Substitutions in a nanobody designed against a phage glutaredoxin

The starting design was a nanobody that laid its long, acidic CDR3 across a glutaredoxin from an unclassified Caudoviricetes phage. Structures and binding outcomes here were all inferred by computation, and none was observed experimentally.

Target sequence: MIKTFYTVYTTSAFECPYCKIALDLLRVYGVDFIVKDINIDAGAREEFLAAGHTKVPQCYREDVLIGGSDKLKEHLRMTLVGAQNEAEIERKTKF

Starting nanobody: QVQLVESGGGPVEAGGSLRLSCAASGRTSGIFLLAWFRQAPGKEREFLSVLNLSSGSTSIADSVKGRFTMSRDPAKITVYLQMNGLKPEDTAVYYCAAERRSEDDDDDEVEIVKDWGQGTQVTVSS

Co-folded model of the target and the binder:
């Protein structure tokens, strides 16, 4: 079974509204994801810097960079449009 | 403008210890992290540690975990790097960096801007 999996590089060092938007999007779409906080996780920070990033959030699907919150939103809409509608209806009508 | 001044470098014998300091001055509002990096001759700049100025929490790179620790002076914007068990491969210029949030937000990302110090040389002899 192939499992699609997302990673979001975020920071807890300051309030990051686009980081919050990205995480909320992933929750609404109900996909599997992990959060890598570059403020408290040295390994995540090393990965972030090695990839040449200077901005948060940075969203990935598997090993493929999507980008920030608007890029993630567009990606989820284009990739999971049917699943989005069905998942949201299911969650809202699930008891 | 932010100014970062590193100090405490110098020659040291293998197995020895050094404590580096980094003092931030100037326009320090908006700095949320101070970090240590190093650059050995012919190599890329390597992340070592980071300290959040609000919470005091730290993170240390795996390569130096157990030997290096980062701390701060609670009264001022000064951080320290305690380096123990030094090895010849620790020879490098050690840089302090200040990280702040850019005031120019993108549509979907926040830029983190780094300001760098001039560096302090650490030389570990066998």
């Amino acid at each position: 079974m192939i499992k699609t999996f997302y990673t979001v590089y975020t920071t807890s060092a300051f309030e990051c509204p686009y980081c919050k938007i990205a995480l909320d999007l992933l929750r609404v779409y109900g996909v599997d994801f992990i959060v890598k906080d570059i403020n408290i996780d040295a390994g995540a920070r090393e990965e972030f810097l090695a990839a040449g990033h200077t901005k948060v959030p940075q969203c990935y699907r598997e090993d493929v960079l999507i980008g920030g919150s608007d890029k993630l939103k567009e990606h989820l809409r284009m990739t999971l449009v049917g699943a989005q509608n069905e998942a949201e209806i299911e969650r809202k009508t699930k008891f | 403008q932010v100014q970062l001044v590193e100090s405490g470098g110098g020659p040291v014998e293998a197995g020895g210890s050094l404590r580096l300091s980094c003092a931030a001055s100037g326009r320090t509002s908006g700095i949320f992290l101070l970090a240590w990096f190093r650059q050995a001759p012919g190599k890329e700049r390597e992340f070592l540690s980071v300290l959040n100025l609000s919470s005091g929490s730290t993170s240390i790179a795996d390569s130096v975990k157990g030997r290096f620790t980062m701390s701060r002076d609670p009264a001022k914007i000064t951080v320290y790097l305690q380096m123990n068990g030094l090895k010849p491969e620790d020879t490098a210029v050690y840089y302090c960096a200040a990280e702040r949030r850019s005031e120019d937000d993108d549509d979907d990302e926040v830029e983190i801007v780094k300001d760098w110090g001039q560096g302090t040389q650490v030389t570990v002899s066998s």

Numbering is sequential along each chain, not an antibody scheme, and residues are the binder's unless marked as the target's. In CDR3, D108, V110 and I112 made backbone hydrogen bonds with target S69, V56 and T54, respectively, and E99 formed a salt bridge with target R45. CDR1 rested on target A13 and F14, CDR2 reached target N39, and framework F37 and F47 leaned on the target helix bearing L49. Each design was built on the best so far, the incumbent.

The first design combined N52F, D107H and E109D. N52 had hydrogen-bonded to target N39, D107 had grazed target Y18 and D70, and E109 had lain against target K55 and G68 while bonding to target Q58. What the trio did, basically, was sharply reduce predicted binding. No reliable pose emerged, so the cause stayed unclear.

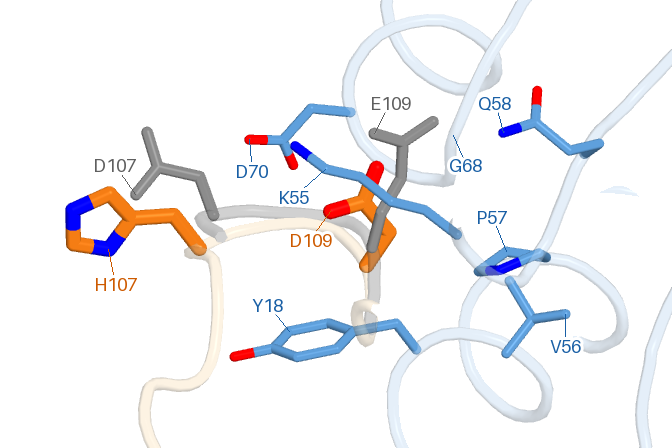
E109D and D107H near target Y18, K55, Q58 and D70, with old side chains gray, new ones orange and target residues blue. Here and below, any dashes link polar atoms that lie close in one sampled model; only those that persist from model to model count as bonds in the text.

Next came S57Y, D107N and V110I. S57 had no lasting contact, D107 was peripheral, and V110 sat against target F14 and Y18. In this model, the substitutions appeared to leave the binder better at binding, and the design became the incumbent. I110 kept the backbone bond and also reached target C16, while Y57 and N107 made little contact. Isoleucine's extra carbon may have filled this hydrophobic patch better, though it was not tested alone.

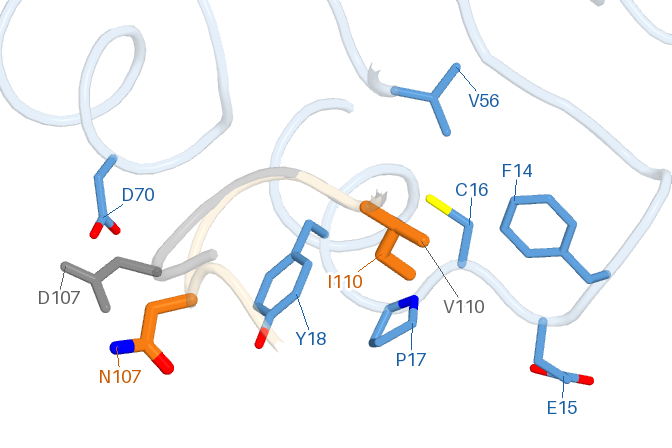
V110I and D107N near target F14, C16, Y18 and D70.

D108F, I110T and E111Q followed. D108 had nestled against target G68, S69 and D70, I110 had covered the hydrophobic patch, and E111 had touched target T54 and K55. For predicted binding, the set was strongly detrimental. Q111 kept its neighbours, but F108 lost the backbone-to-backbone bond with target S69, and T110 lost target C16 and Y18. Threonine was plausibly too small and polar for that patch.

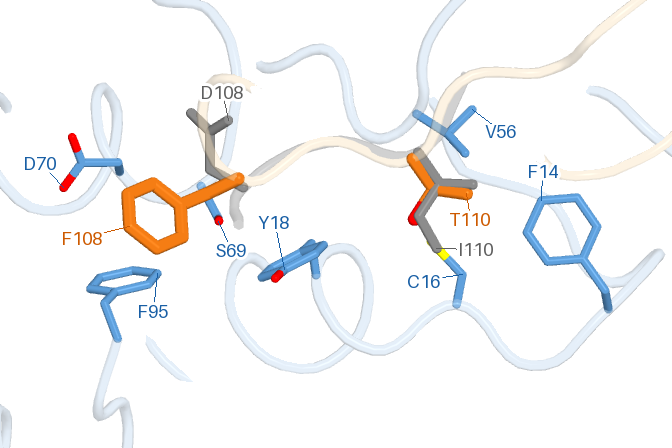
D108F and I110T near target F14, C16, Y18 and S69.

Another design paired S54I with D108Y. S54 had touched target A13 and bonded to target N39, and D108 had sat at target S69. This variant's predicted engagement likely faded. I54, lacking a hydroxyl, lost its hydrogen bond, and Y108 lay against target Y18 and D70, away from target G68. The ring may have been too bulky for the aspartate's place.

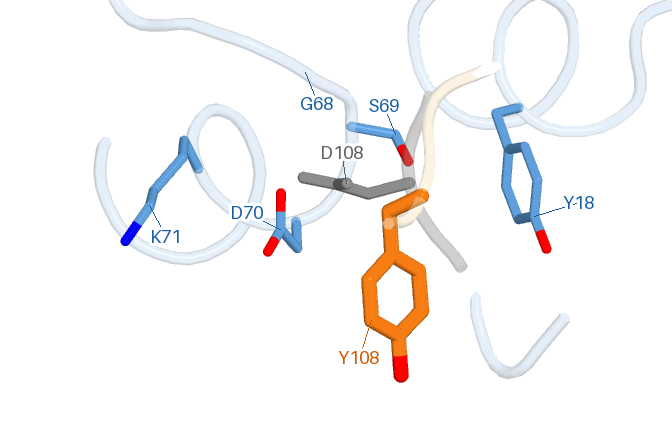
D108Y near target Y18, G68, S69 and D70.

L34M, E103D and N107D altered two residues without steady contacts and one that skimmed target Y18, S69 and D70. The computed outcome, against the incumbent, was a loss. M34 and D103 stayed uninvolved, D107 brought negative charge near target D70, and D105 and D108 lost hydrogen bonds to target Y18 and S69, respectively. The contacts did not single out a cause.

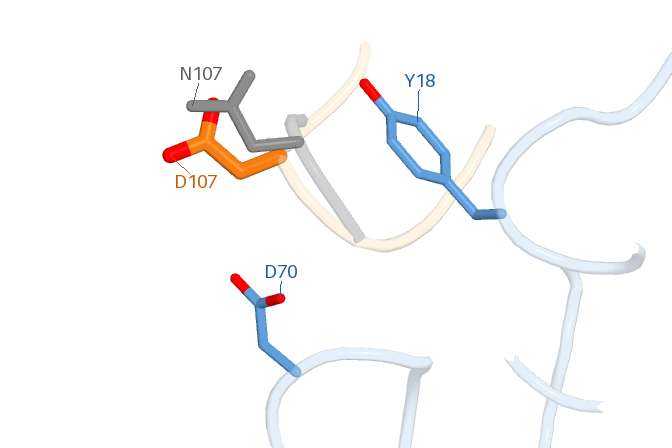
N107D near target Y18 and D70.

N52K, E99L and E111S replaced the partners of target N39, R45 and T54, respectively. With them in place, predicted binding was far weaker than for the incumbent. The model found no dependable pose. Leucine cannot form the salt bridge to target R45, which was one possible reason.

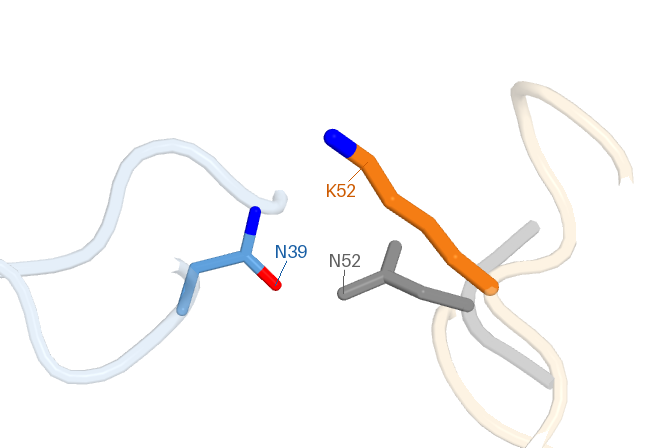
N52K near target N39, with the variant laid onto the earlier design's pose.

In CDR1, G30S and F32N changed a glycine with no steady contact and a phenylalanine resting on target A13 and F14. What they did, basically, was greatly boost predicted binding, making a new incumbent. S30 stayed out of contact and N32 kept the same neighbours, while L33, F37 and F47 picked up target A13, L49 and A42, respectively. Perhaps the smaller side chain let the nanobody settle closer.

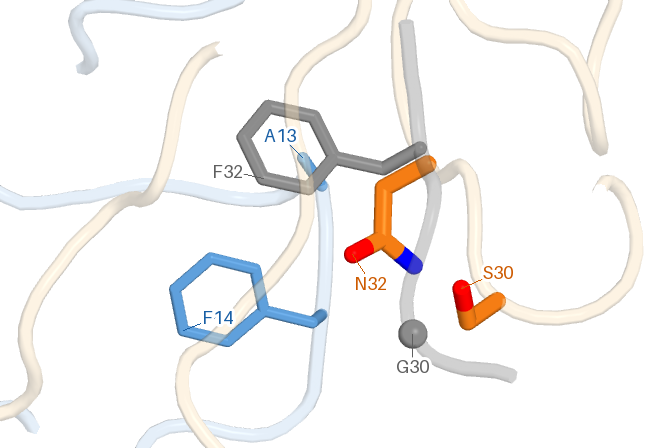
F32N and G30S near target A13 and F14.

Then came N32F, N107D and V113I. N32 had touched target A13 and F14, N107 was marginal, and V113 had no stable partner. In this model, the binder appeared much worse at binding. F32 met the same residues, D107 only brushed target Y18, and I113 stayed clear. Elsewhere, S59 lost its bond to target N39 and E111 lost target T54, hinting at a shifted fit.

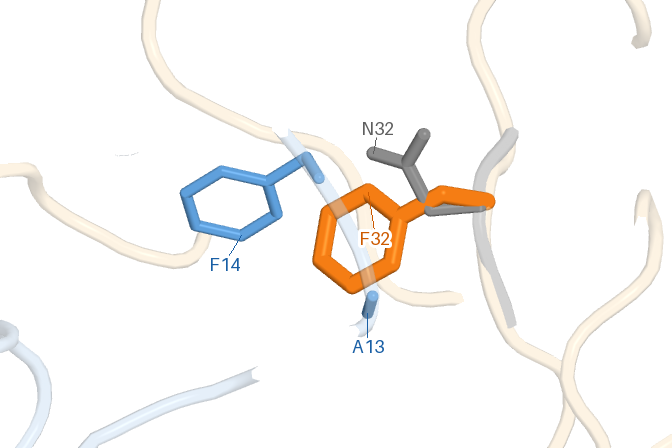
N32F near target A13 and F14.

V50L, at a residue lying against target R45, was paired with N107D at the rim. For predicted binding, the pair was neutral, and the incumbent stayed. L50 also reached target N39, and D107 remained marginal. N52 gained a bond to target N39 while S59 lost one, among other exchanges that may have cancelled out.

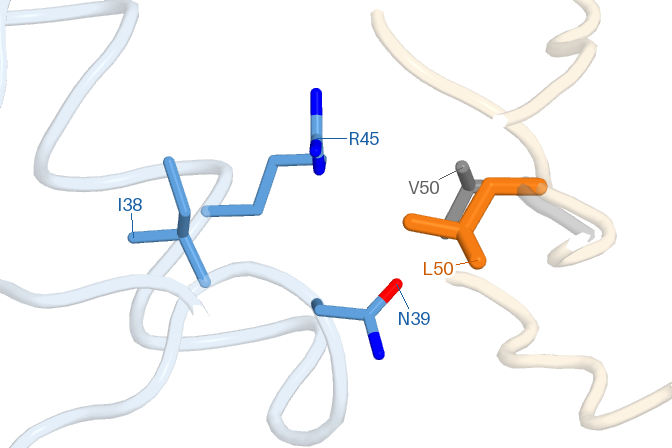
V50L near target I38, N39 and R45.

S59P, E109T and I112L came together. S59 had bonded to the backbone of target N39, E109 to target Q58, and I112 had lain against target F14, F48 and V56. The variant's predicted engagement likely faded, and steeply. L112 kept its contacts, but P59 and T109 lost those bonds. Proline has no hydrogen-bond donor, and threonine was probably too short to reach target Q58.

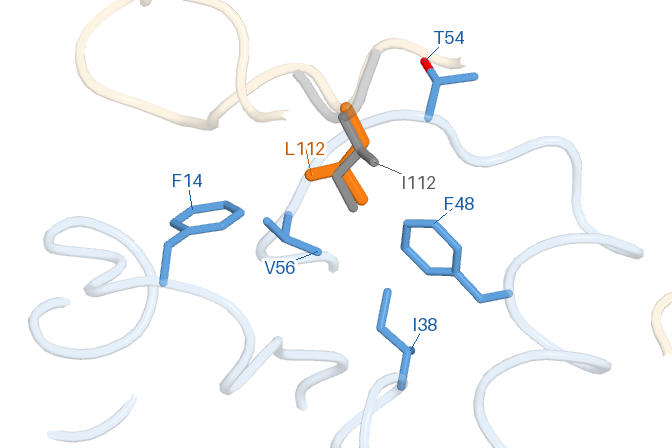
I112L near target F14, F48, T54 and V56.

N32F and D108Y put rings where N32 had met target A13 and F14 and D108 had met target G68, S69 and D70. The computed outcome, against the incumbent, was a large loss. Y108 kept backbone bonding to target S69 but left target G68. F32 kept its neighbours, yet the contacts that L33, F37 and F47 had gained alongside N32 disappeared. Both sites seemed to dislike bulk.

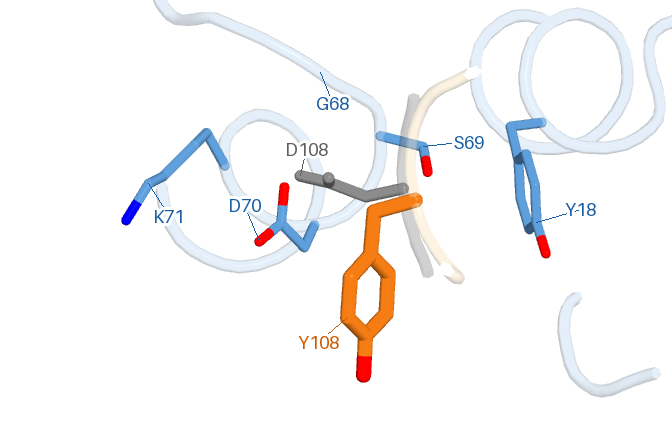
D108Y near target G68, S69 and D70.

E109D and E111R changed the glutamates flanking target K55, which had also bonded to target Q58 and T54, respectively. With them in place, predicted binding was weaker than for the incumbent. Both new residues touched target K55, but neither kept its hydrogen bond. Aspartate probably fell short, and arginine put positive charge beside a lysine.

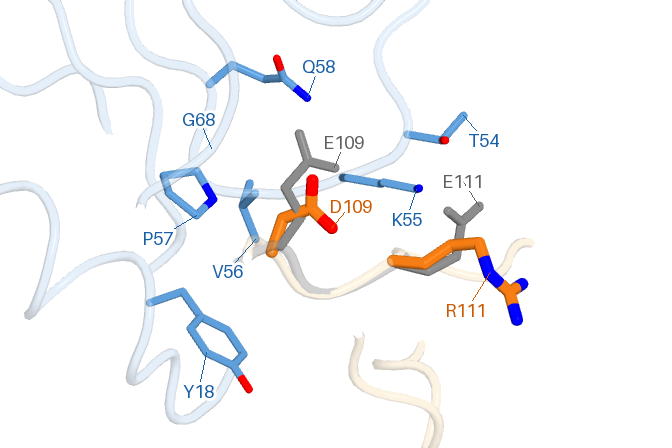
E109D and E111R near target T54, K55 and Q58.

N32F and N107D were also tried as a pair, replacing the contact with target A13 and F14 and the light touch near target D70. What they did, basically, was cut predicted binding severely. F32 kept the same partners, D107 sat near the like-charged target D70, and I112 lost target F48. Since N107D had been tolerated alongside V50L, and every design restoring F32 fared far worse, phenylalanine was the likelier cause.

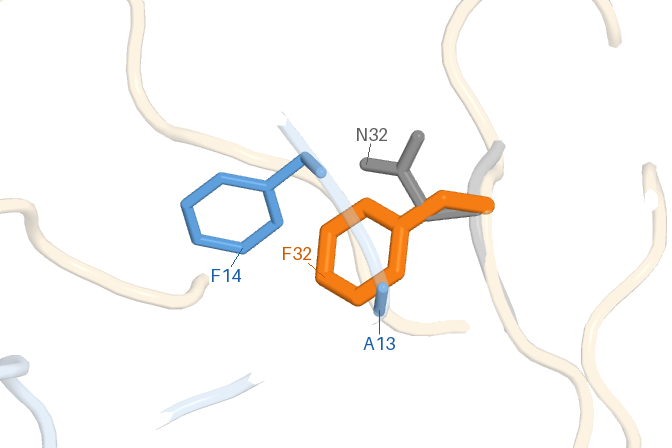
N32F beside target A13 and F14.

L33N, N52D and N107D followed. L33 had rested on target A13 and N39, N52 had only skirted target S12, A13 and N39, and N107 was marginal. In this model, the binder appeared better at binding, and this became the incumbent. N33 and D52 both hydrogen-bonded to target N39, and the backbone of D107 bonded to target Y18. Polar partners plausibly suited that asparagine's amide, though no substitution could be credited alone.

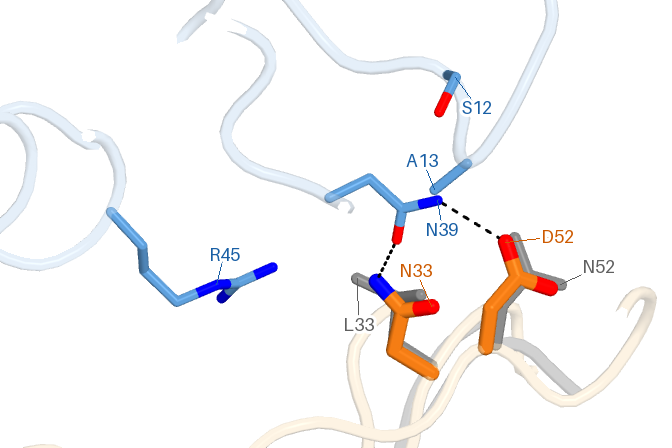
L33N and N52D near target S12, A13 and N39.

E99T and D108A replaced the salt-bridge partner of target R45 and the aspartate that bonded to the backbone of target S69, D70 and K71. For predicted binding, they were heavily detrimental. No trustworthy pose remained. Either carboxylate could have mattered, and that of D108 may have capped the start of the target's helix.

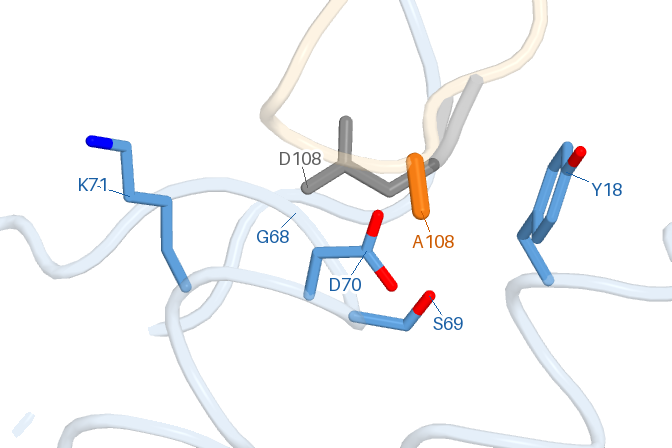
D108A near target S69, D70 and K71.

With S59D, D108N and E109I, the old residues were a serine grazing target N39, I40 and A42, that same aspartate, and the glutamate bonded to target Q58 and G68. The variant's predicted engagement likely faded drastically. Its placement was too uncertain to read, though isoleucine could not have made the glutamate's side-chain bonds.

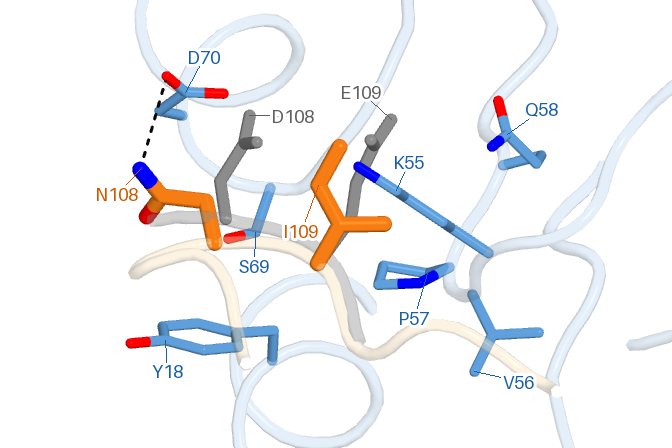
D108N and E109I near target K55, Q58, S69 and D70.

N33T, S59D and I110V changed a partner of target N39, the marginal serine, and the isoleucine spanning target F14, C16, P17 and Y18. The computed outcome, against the incumbent, was a loss. T33 kept the hydrogen bond, D59 bonded to target A42 but neared the acidic target D41, and V110 lost target C16 and P17. Poorer filling or charge repulsion could have been responsible.

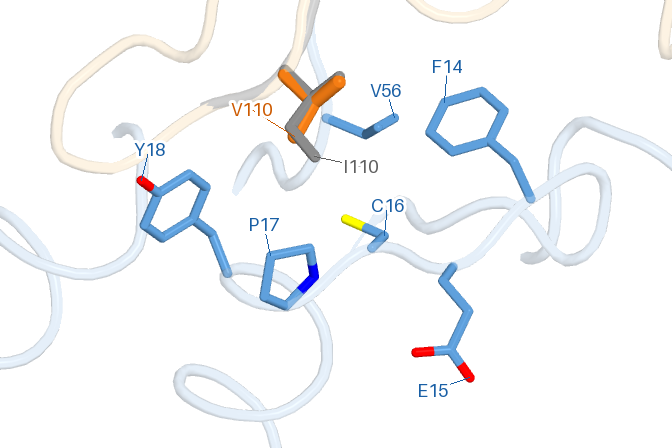
I110V near target F14, C16, P17 and Y18.

N32S, E99Y and R101Y were tried together. N32 and R101 had lain against target F14, R101 also bonding to the backbone of target E15, and E99 had paired with target R45. With these in place, predicted binding was far weaker than for the incumbent. No credible pose was found, as with every design that replaced E99, although each carried other substitutions.

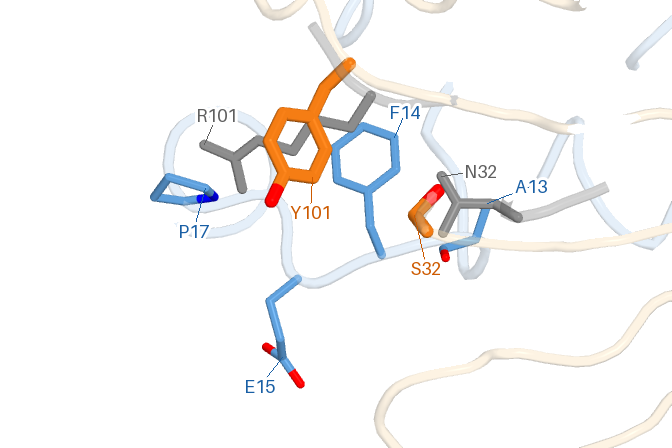
N32S and R101Y near target A13, F14 and E15.

The best design overall was the one that introduced L33N and N52D. It also carried G30S, F32N, S57Y and V110I, with position 107 back at aspartate. Its interface was confidently modelled, and its predicted binding was far better than at the start.

Best nanobody: QVQLVESGGGPVEAGGSLRLSCAASGRTSSINNLAWFRQAPGKEREFLSVLDLSSGYTSIADSVKGRFTMSRDPAKITVYLQMNGLKPEDTAVYYCAAERRSEDDDDDEIEIVKDWGQGTQVTVSS

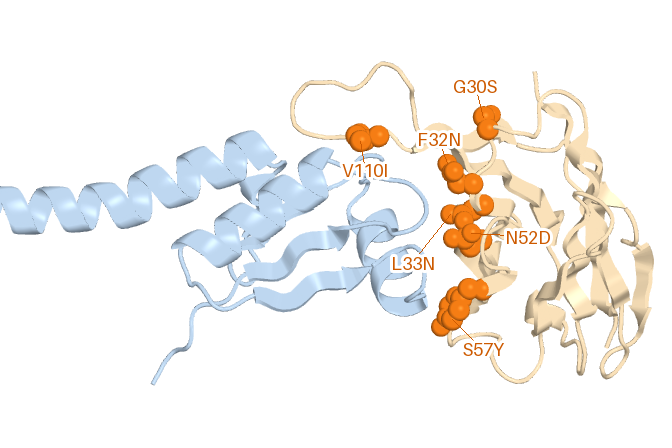
The whole final complex, with the target pale blue, the binder pale orange and side chains that differ from the start as orange spheres.

The predictions favored a CDR3 that bonded through its backbone to target T54, V56 and S69, with isoleucine at 110 covering target F14, C16, P17 and Y18 and I112 against target F14 and V56. Around these, they favored aspartate at 108 despite the nearby target D70, and full-length glutamates at 109 and 111 for target Q58, K55 and T54. They also favored keeping E99 opposite target R45, with a small polar residue at 32 and hydrogen-bonding side chains at 33 and 52 facing target N39. Framework F37 and F47, never varied, supplied packing on target L49, and position 107 showed no consistent preference.

The things to avoid, judging from designs that always changed several residues at once, were aromatic rings at 32 or 108, smaller residues at 109 or 110, positive charge beside target K55, and loss of the salt bridge to target R45.